The binder, a nanobody, covers a surface of a DUF1737 domain-containing protein from Paracoccaceae where a helix lies beside several strands and their adjoining loops. This surface mixes charged side chains with small polar and hydrophobic ones. All structures and binding effects described here are predicted by computation, and none has been measured.

The target sequence is: MSTLYRFLSEQDTSAFCHKVSKALAQGWTLYGSPTQSFDATYGVMRCGQAVIKEVAADYTPDMKLGEQ

The starting nanobody sequence is: EVQLVESGGGLVEAGGSLRLSCVASGLTDDIEALAWFRQVPGQEREFVSHIYWIGGSTYYADSVKGRFTISRDNAKNAMYLQMNELKPDDTAVYYCAARDSDNDDYSGESYADFWGQGTQVTVSS

Structure prediction before any mutation:
Amino acid sequence: MSTLYRFLSEQDTSAFCHKVSKALAQGWTLYGSPTQSFDATYGVMRCGQAVIKEVAADYTPDMKLGEQ
Amino acid sequence: EVQLVESGGGLVEAGGSLRLSCVASGLTDDIEALAWFRQVPGQEREFVSHIYWIGGSTYYADSVKGRFTISRDNAKNAMYLQMNELKPDDTAVYYCAARDSDNDDYSGESYADFWGQGTQVTVSS
Repeated sequence: MSTLYRFLSEQDTSAFCHKVSKALAQGWTLYGSPTQSFDATYGVMRCGQAVIKEVAADYTPDMKLGEQ
Repeated sequence: EVQLVESGGGLVEAGGSLRLSCVASGLTDDIEALAWFRQVPGQEREFVSHIYWIGGSTYYADSVKGRFTISRDNAKNAMYLQMNELKPDDTAVYYCAARDSDNDDYSGESYADFWGQGTQVTVSS
């Protein structure tokens, strides 16, 4: 078994909330507090949230994390 | 296989309008957003606008906000970019792009997983 890690990110809109909610529905769990940071290139806030998932297989760098 | 085909580019005078279309085929449930990027020769593709598939949230680069409008037509699997008040600086090849929900990259051209061939927009002064 292995623990997989993703750091989900999106601009500060409802799209971020939907992105996180979709990951939760697929079996990921929240890890730690969400973050916000300023994206100076576009003058907007950007949100982030780490999520983790336990999987039966060993971690492999050869596949996308969401497919493992 | 995801395929994206742009159309609607052309030559237009400054202050004019154009509407770009992107017809998508092969979209899977894993596609989370469609986007427009543009590219001037010798530069990386730059973000213009995106529309999030679930919830329909839209976002625009500051340089086009208030002038460009992204929209979609689910029945036609199409996305549109209405470009008003065009400026010479808007001259570029415009690309339709699609982002997979499993993509963990958020910067530059790695933002998107699938790209169209591009359509030229030229704004004359």

Residues are numbered sequentially along each chain, without an antibody numbering scheme. In the starting model, the nanobody's first binding loop, CDR1, meets K19 and K22 on the target helix. CDR2 lies against target Q11, A15, H18 and V44, CDR3 reaches target R6, S9 and the region around K64, and the nanobody's framework residue F47 rests on target Y42. Each candidate is built on the best design so far, called the baseline, and is compared with it.

The first candidate carries R99→D in CDR3, where the arginine sits near another positive charge, target K19. When this substitution is introduced into the baseline, predicted binding is weakened. The variant cannot be placed reliably on the target. Reversing the charge might seem a way to relieve repulsion, and the starting contacts do not explain why it fails to help.

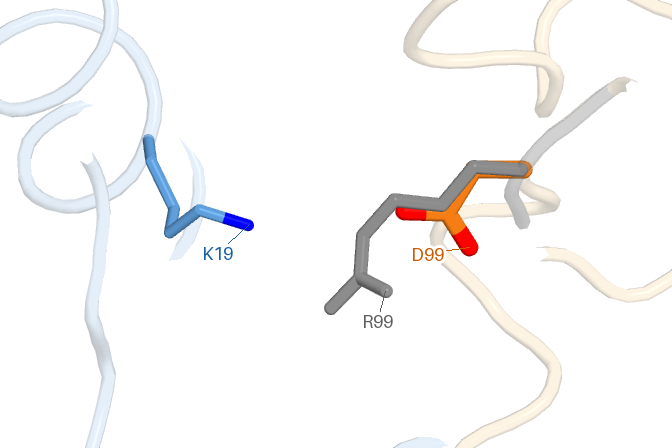
R99→D is overlaid on the baseline pose near target K19, with the old side chain gray, the new one orange and the target residue blue. Here and below, any dashes link polar atoms that lie close in one sampled model; only those that persist from model to model count as bonds in the text.

D100→Q neutralizes the neighboring CDR3 aspartate, which only grazes target K64. The predicted outcome is a loss of affinity, with no dependable bound arrangement. So faint a contact explains little, although the aspartate may help to shape the loop.

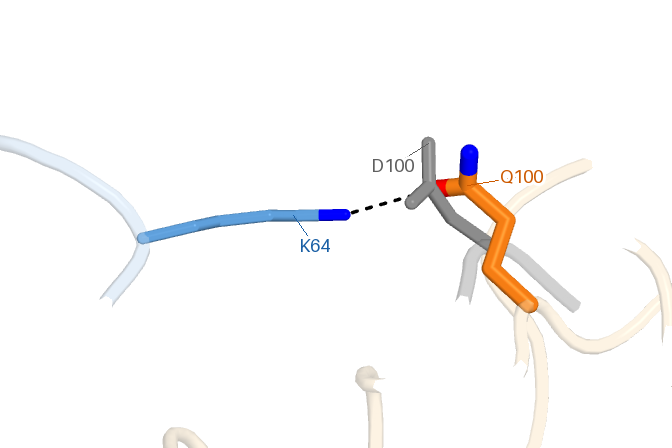
D100→Q is shown beside target K64.

S57→D + Y106→D adds acidic groups to two loops. S57 in CDR2 lightly brushes target T13, S14 and A15, while Y106 in CDR3 lies against target S9 and hydrogen bonds to its backbone. The pair is best regarded as a downgrade to predicted binding, and its position on the target is uncertain. A short, charged aspartate probably cannot reproduce the tyrosine's contacts, but either substitution could be responsible.

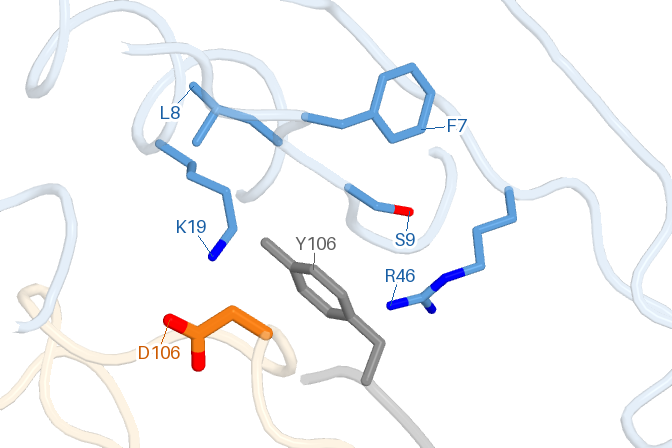
Y106→D is overlaid on the baseline pose near target S9, K19 and R46.

I54→Y + Y59→L alters CDR2, where I54 touches H18 on the target helix and Y59 rests on the target strand residues Q11 and V44. With these substitutions in place, predicted binding is improved, and the candidate becomes the baseline. Y54 still meets H18, while L59 sits against target Y42 and V44. Elsewhere, binder Y106 gains contact with target K19, and binder S101 loses its hydrogen bond to target K22. An aromatic ring may suit the histidine, and leucine may fit the hydrophobic patch more closely, though their contributions cannot be separated.

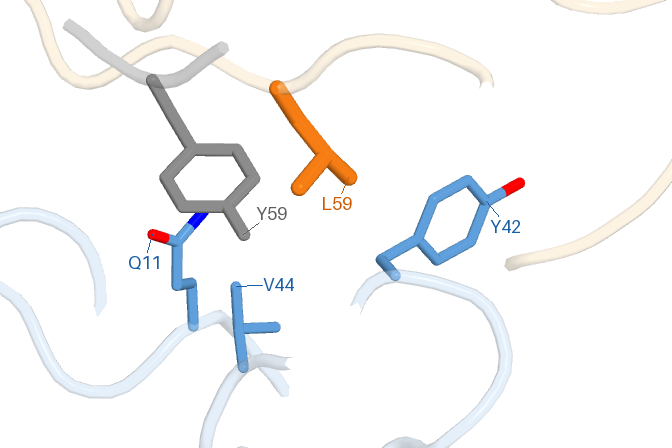
Y59→L is shown with target Q11, Y42 and V44.

H50→N + D104→I replaces a CDR2 histidine in marginal contact with target E10 and a CDR3 aspartate that lies against target R6 in a salt bridge. The predicted outcome is a large loss of affinity. No reliable complex emerges. Isoleucine cannot pair with arginine's charge, which makes the salt bridge a plausible cause, though the histidine may matter too.

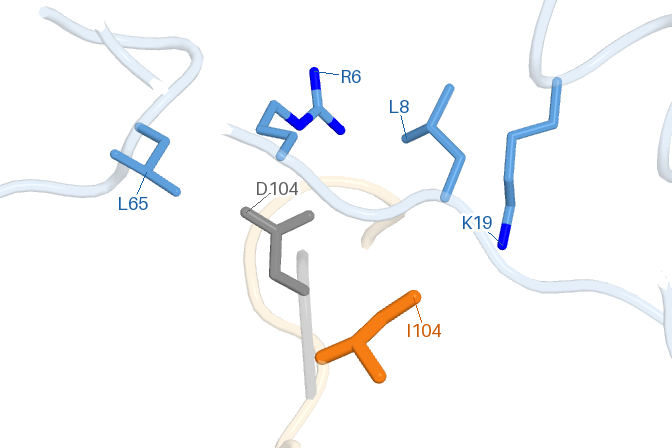
D104→I is shown with target R6, L8, K19 and L65.

Y54→R + D104→T changes the ring resting on target H18 together with the same partner of target R6. This amounts to a severe downgrade in computed binding, and the binding mode is left unresolved. Threonine is polar but uncharged, so it too would forfeit the salt bridge. Arginine at position 54 may also be unwelcome beside a helix that already carries lysines.

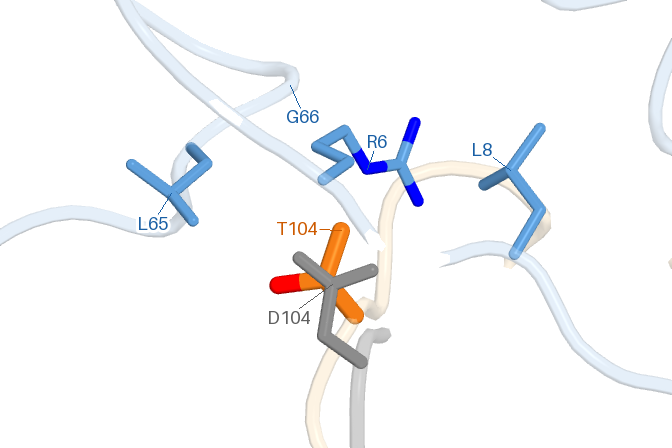
D104→T is overlaid on the baseline pose near target R6, L8, L65 and G66.

In D30→S + Y106→N, the CDR1 aspartate being replaced forms a salt bridge with target K22, and the tyrosine touches target S9 and K19 while bonding to the S9 backbone. When the pair enters the baseline, predicted binding is greatly weakened. The model offers no trustworthy placement. Losing a charge pair and shortening a large contact residue could each contribute.

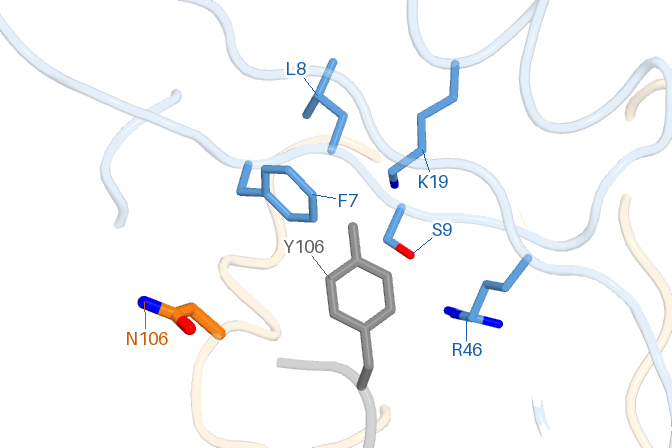
Y106→N is overlaid on the baseline pose near target S9, K19 and R46.

D29→T + R99→N involves a CDR1 residue that hydrogen bonds through its backbone to target K22, and the arginine near target K19. The computed outcome is a large loss of affinity, without a well-defined complex. A backbone bond could in principle survive a change of side chain, so the contacts give no clear explanation. Once again, removing the positive charge at position 99 brings no evident benefit.

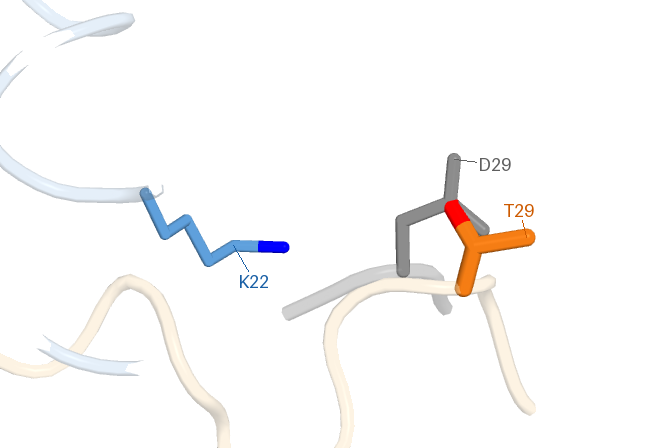
D29→T is overlaid on the baseline pose beside target K22.

D30→N + D113→S neutralizes aspartates in CDR1 and CDR3 that form salt bridges with target K22 and K64, respectively. It can be read as a downgrade to predicted binding. N30 scarcely reaches K22, and S113 holds K64 by a hydrogen bond. Other contacts shift, with binder Y52 gaining a hydrogen bond to target E10 and binder S57 losing one to target T13. Neutral polar groups seem to be incomplete substitutes for acids opposite one or both lysines.

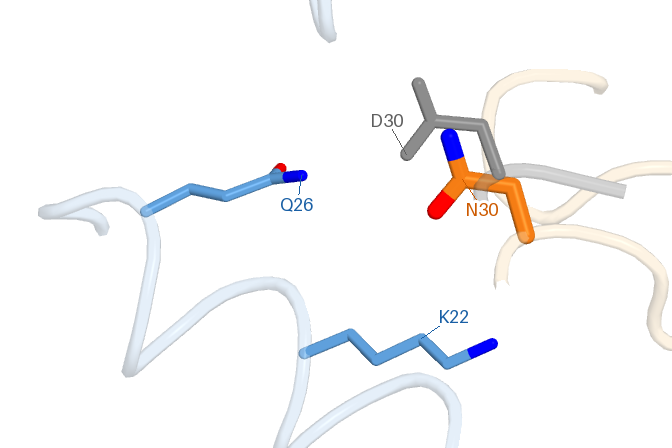
D30→N is shown with target K22 and Q26.

E32→L replaces a CDR1 glutamate that forms a salt bridge with target K19 and also lies close to the acidic target E10. When leucine is introduced, predicted binding is greatly improved, and this design becomes the baseline. L32 nestles against target E10 and A15. Binder H50 now hydrogen bonds to target Q11, and binder Y52 to E10 and the Q11 backbone, although hydrogen bonds to target R6, T13 and Y42 disappear. The glutamate's repulsion and cost of burial probably outweigh its salt bridge, whereas leucine fills the space without charge and may let CDR2 settle.

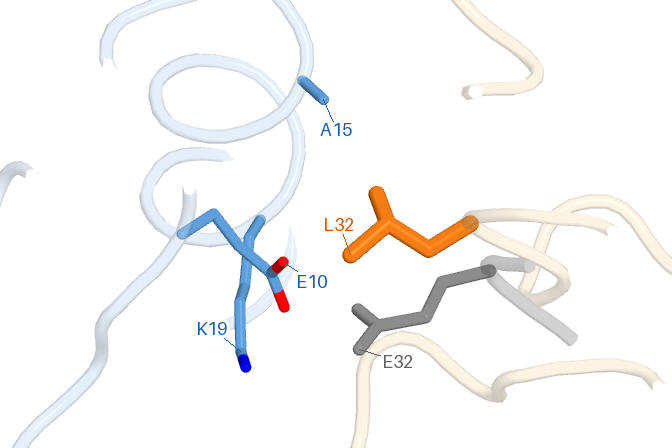
E32→L is shown with target E10, A15 and K19.

R99→I + Y106→N acts on CDR3 in this new setting. R99 remains near target K19 but now forms a salt bridge with target E10, while Y106 lies against target S9 and R46 and hydrogen bonds to K19 and the S9 backbone. The predicted outcome is a large loss of affinity. The variant has no convincing placement, perhaps because isoleucine leaves E10 without its countercharge and asparagine lacks the tyrosine's reach.

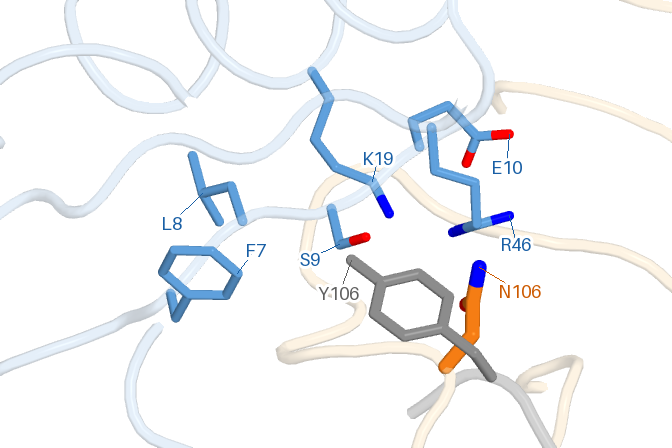
Y106→N is shown with target S9, E10, K19 and R46.

R99→I + Y106→S removes the same partner of target E10 and puts serine in place of the tyrosine spanning target S9, K19 and R46. This is a major downgrade to modelled binding, again with an uncertain bound geometry. Exchanging one small polar residue for another rescues nothing, but the shared R99→I prevents assigning the loss to position 106.

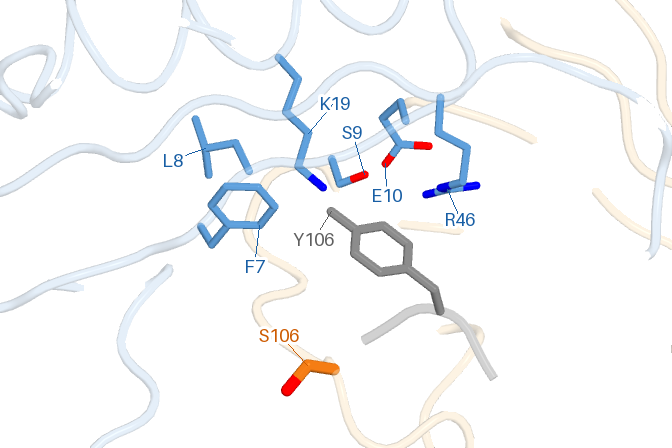
Y106→S is overlaid on the baseline pose near target S9, E10, K19 and R46.

Y52→I replaces a CDR2 tyrosine that lies across target E10, Q11 and A15, hydrogen bonding to E10 and the Q11 backbone. With isoleucine in the baseline, predicted binding is weakened. I52 touches target T13 and A15, and binder Y106 loses its hydrogen bonds to target S9 and K19. Hydrophobic bulk alone apparently cannot replace a ring whose hydroxyl engages polar groups.

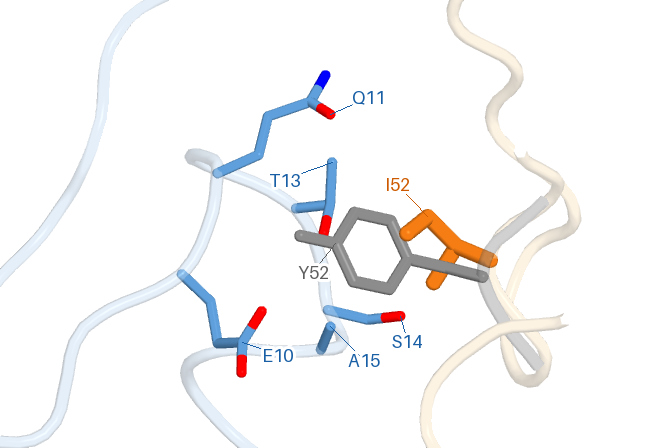
Y52→I is shown with target E10, Q11, T13, S14 and A15.

Y54→F removes the hydroxyl from the CDR2 ring that meets target H18. The predicted outcome is essentially no change in affinity, and the baseline keeps its tyrosine. F54 preserves the histidine contact, though binder Y106 loses its hydrogen bond to target K19. At this position the ring appears sufficient.

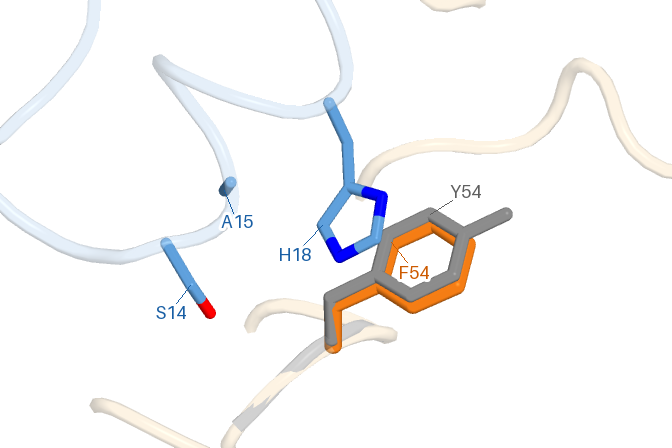
Y54→F is shown with target S14, A15 and H18.

N103→W + Y106→T changes a CDR3 asparagine whose backbone bonds to target K19, along with the tyrosine contacting target S9, K19 and R46. The combination counts as a steep downgrade to predicted binding. No dependable pose is found. Tryptophan may crowd or reshape the loop, and threonine may be too short to reach across the strands, but neither is tested alone.

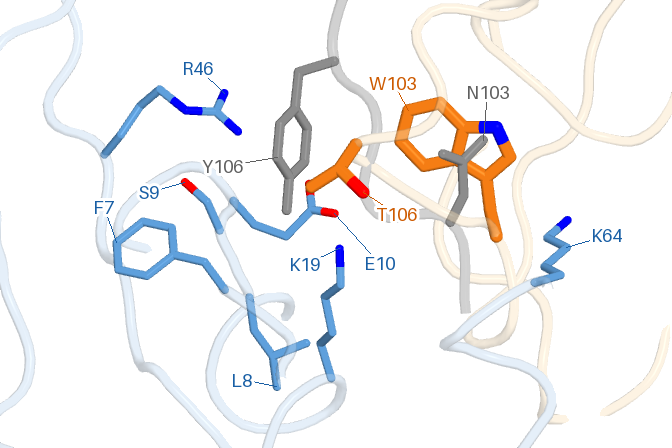
N103→W + Y106→T is overlaid on the baseline pose near target S9, K19, R46 and K64.

D102→L + D113→G replaces two CDR3 acids. D102 forms a salt bridge with target K22 and touches target G66, and D113 pairs with target K64. When both are substituted, computed binding is weakened. L102 retains the G66 contact and makes a backbone hydrogen bond to K64, while G113 has no persistent partner. The lost charge pairs probably outweigh the contacts gained.

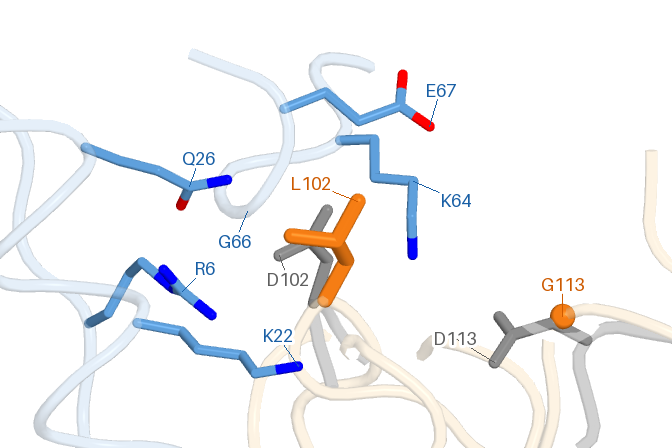
D102→L + D113→G is shown with target K22, K64 and G66.

H50→L + T58→L alters CDR2 beside target Q11, which hydrogen bonds with the histidine and is only brushed by the threonine. The predicted outcome is a loss of affinity. Neither leucine maintains contact with the target, and binder L59 also loses touch with Q11. The missing histidine bond is a likely contributor, although the pair does not isolate it.

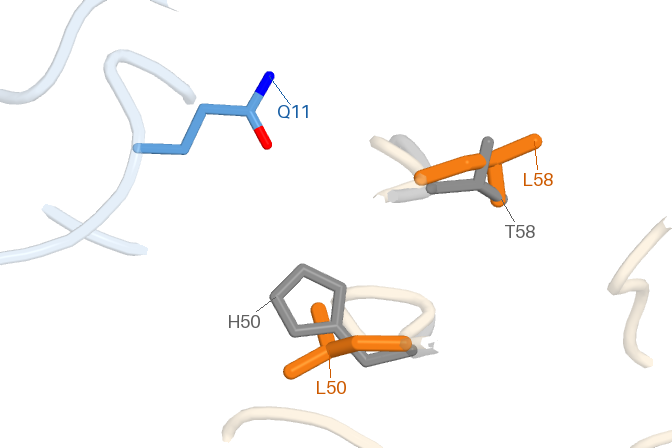
H50→L + T58→L is shown beside target Q11.

S57→T + Y106→R changes a CDR2 serine resting on target T13 and the CDR3 tyrosine that engages target S9, K19 and R46. It is best regarded as an upgrade to predicted binding, and both substitutions pass into the baseline. T57 keeps the T13 contact and adds a hydrogen bond, and binder Y52 now touches T13 as well. R106 forms a salt bridge with target D39 and lies against R46 despite their like charges. Unlike the short residues tried at position 106, arginine may be long enough to preserve packing and find a new partner, although T57 could account for some or all of the gain.

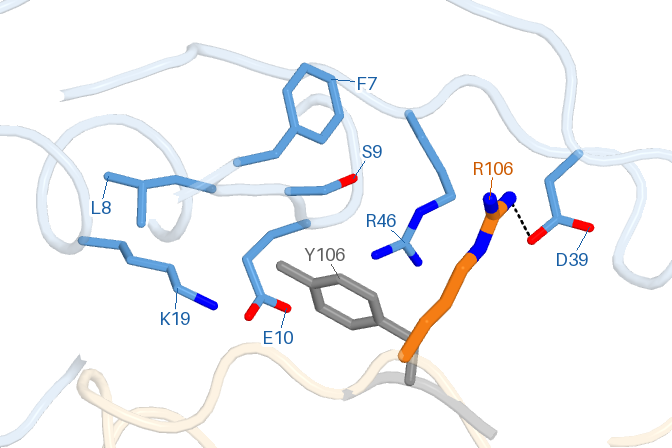
Y106→R is shown with target S9, K19, D39 and R46.

Y52→I is then made in this baseline, where the tyrosine covers target E10, Q11, T13 and A15 and retains its hydrogen bonds to E10 and the Q11 backbone. When isoleucine is introduced here, predicted binding is greatly weakened. I52 touches only T13, binder T57 loses its hydrogen bond to that residue, and binder L59 parts from Q11. The penalty is larger than before, which suggests that the tyrosine also supports its neighbors' contacts, including the one made by T57.

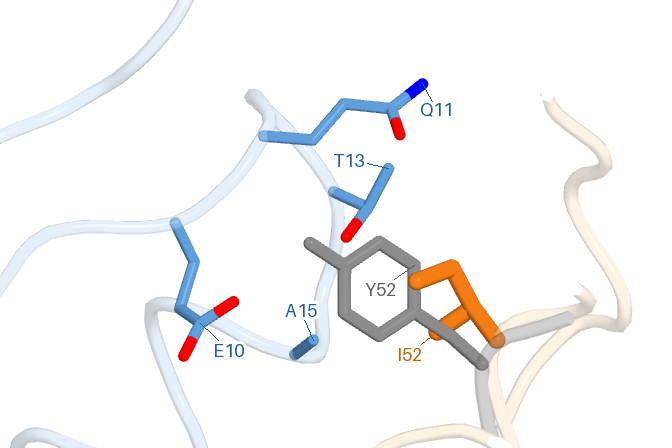
Y52→I is shown with target E10, Q11, T13 and A15.

The best design overall carries E32→L + I54→Y + S57→T + Y59→L + Y106→R. Its predicted binding is far better than that of the starting nanobody, and its interface is modelled with confidence.

Its sequence is: EVQLVESGGGLVEAGGSLRLSCVASGLTDDILALAWFRQVPGQEREFVSHIYWYGGTTLYADSVKGRFTISRDNAKNAMYLQMNELKPDDTAVYYCAARDSDNDDRSGESYADFWGQGTQVTVSS

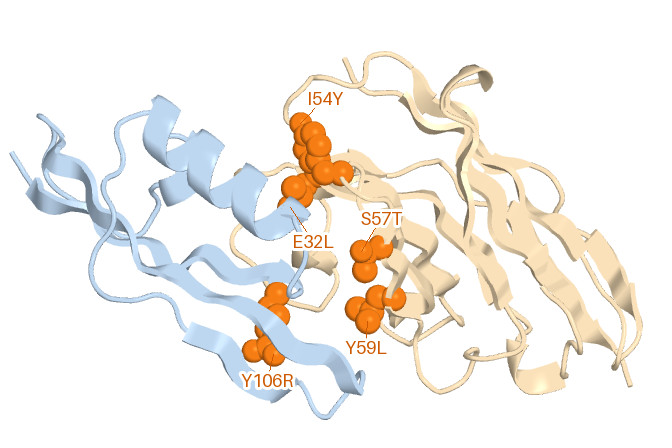
The final complex is shown with the target pale blue, the binder pale orange and the side chains that differ from the start as orange spheres.

The predictions favor a binder that covers target E10, Q11, T13 and A15 with close packing and well-placed hydrogen bonds. The clearest evidence comes from single substitutions: binder position 32 does much better with leucine than with an acid beside E10, and position 52 prefers tyrosine to isoleucine in both backgrounds tested. At position 54, either tyrosine or phenylalanine serves against target H18. Paired substitutions give less direct support to histidine at position 50 for target Q11, threonine at 57 for target T13, and leucine at 59 for target Y42 and V44.

Around this patch, the predictions favor complementary charges. Binder D30 and D102 face target K22, binder D104 faces target R6, and binder R99 and R106 pair with target E10 and D39, respectively. Every candidate that removes one of these aspartates or R99, or puts a short side chain at position 106, has weaker predicted binding, though most carry a second substitution. Such changes are best avoided, as is judging a charge by only one of its neighbors: binder R99 is worth keeping despite the nearby target K19, whereas binder E32 is worth replacing despite its salt bridge to that same lysine.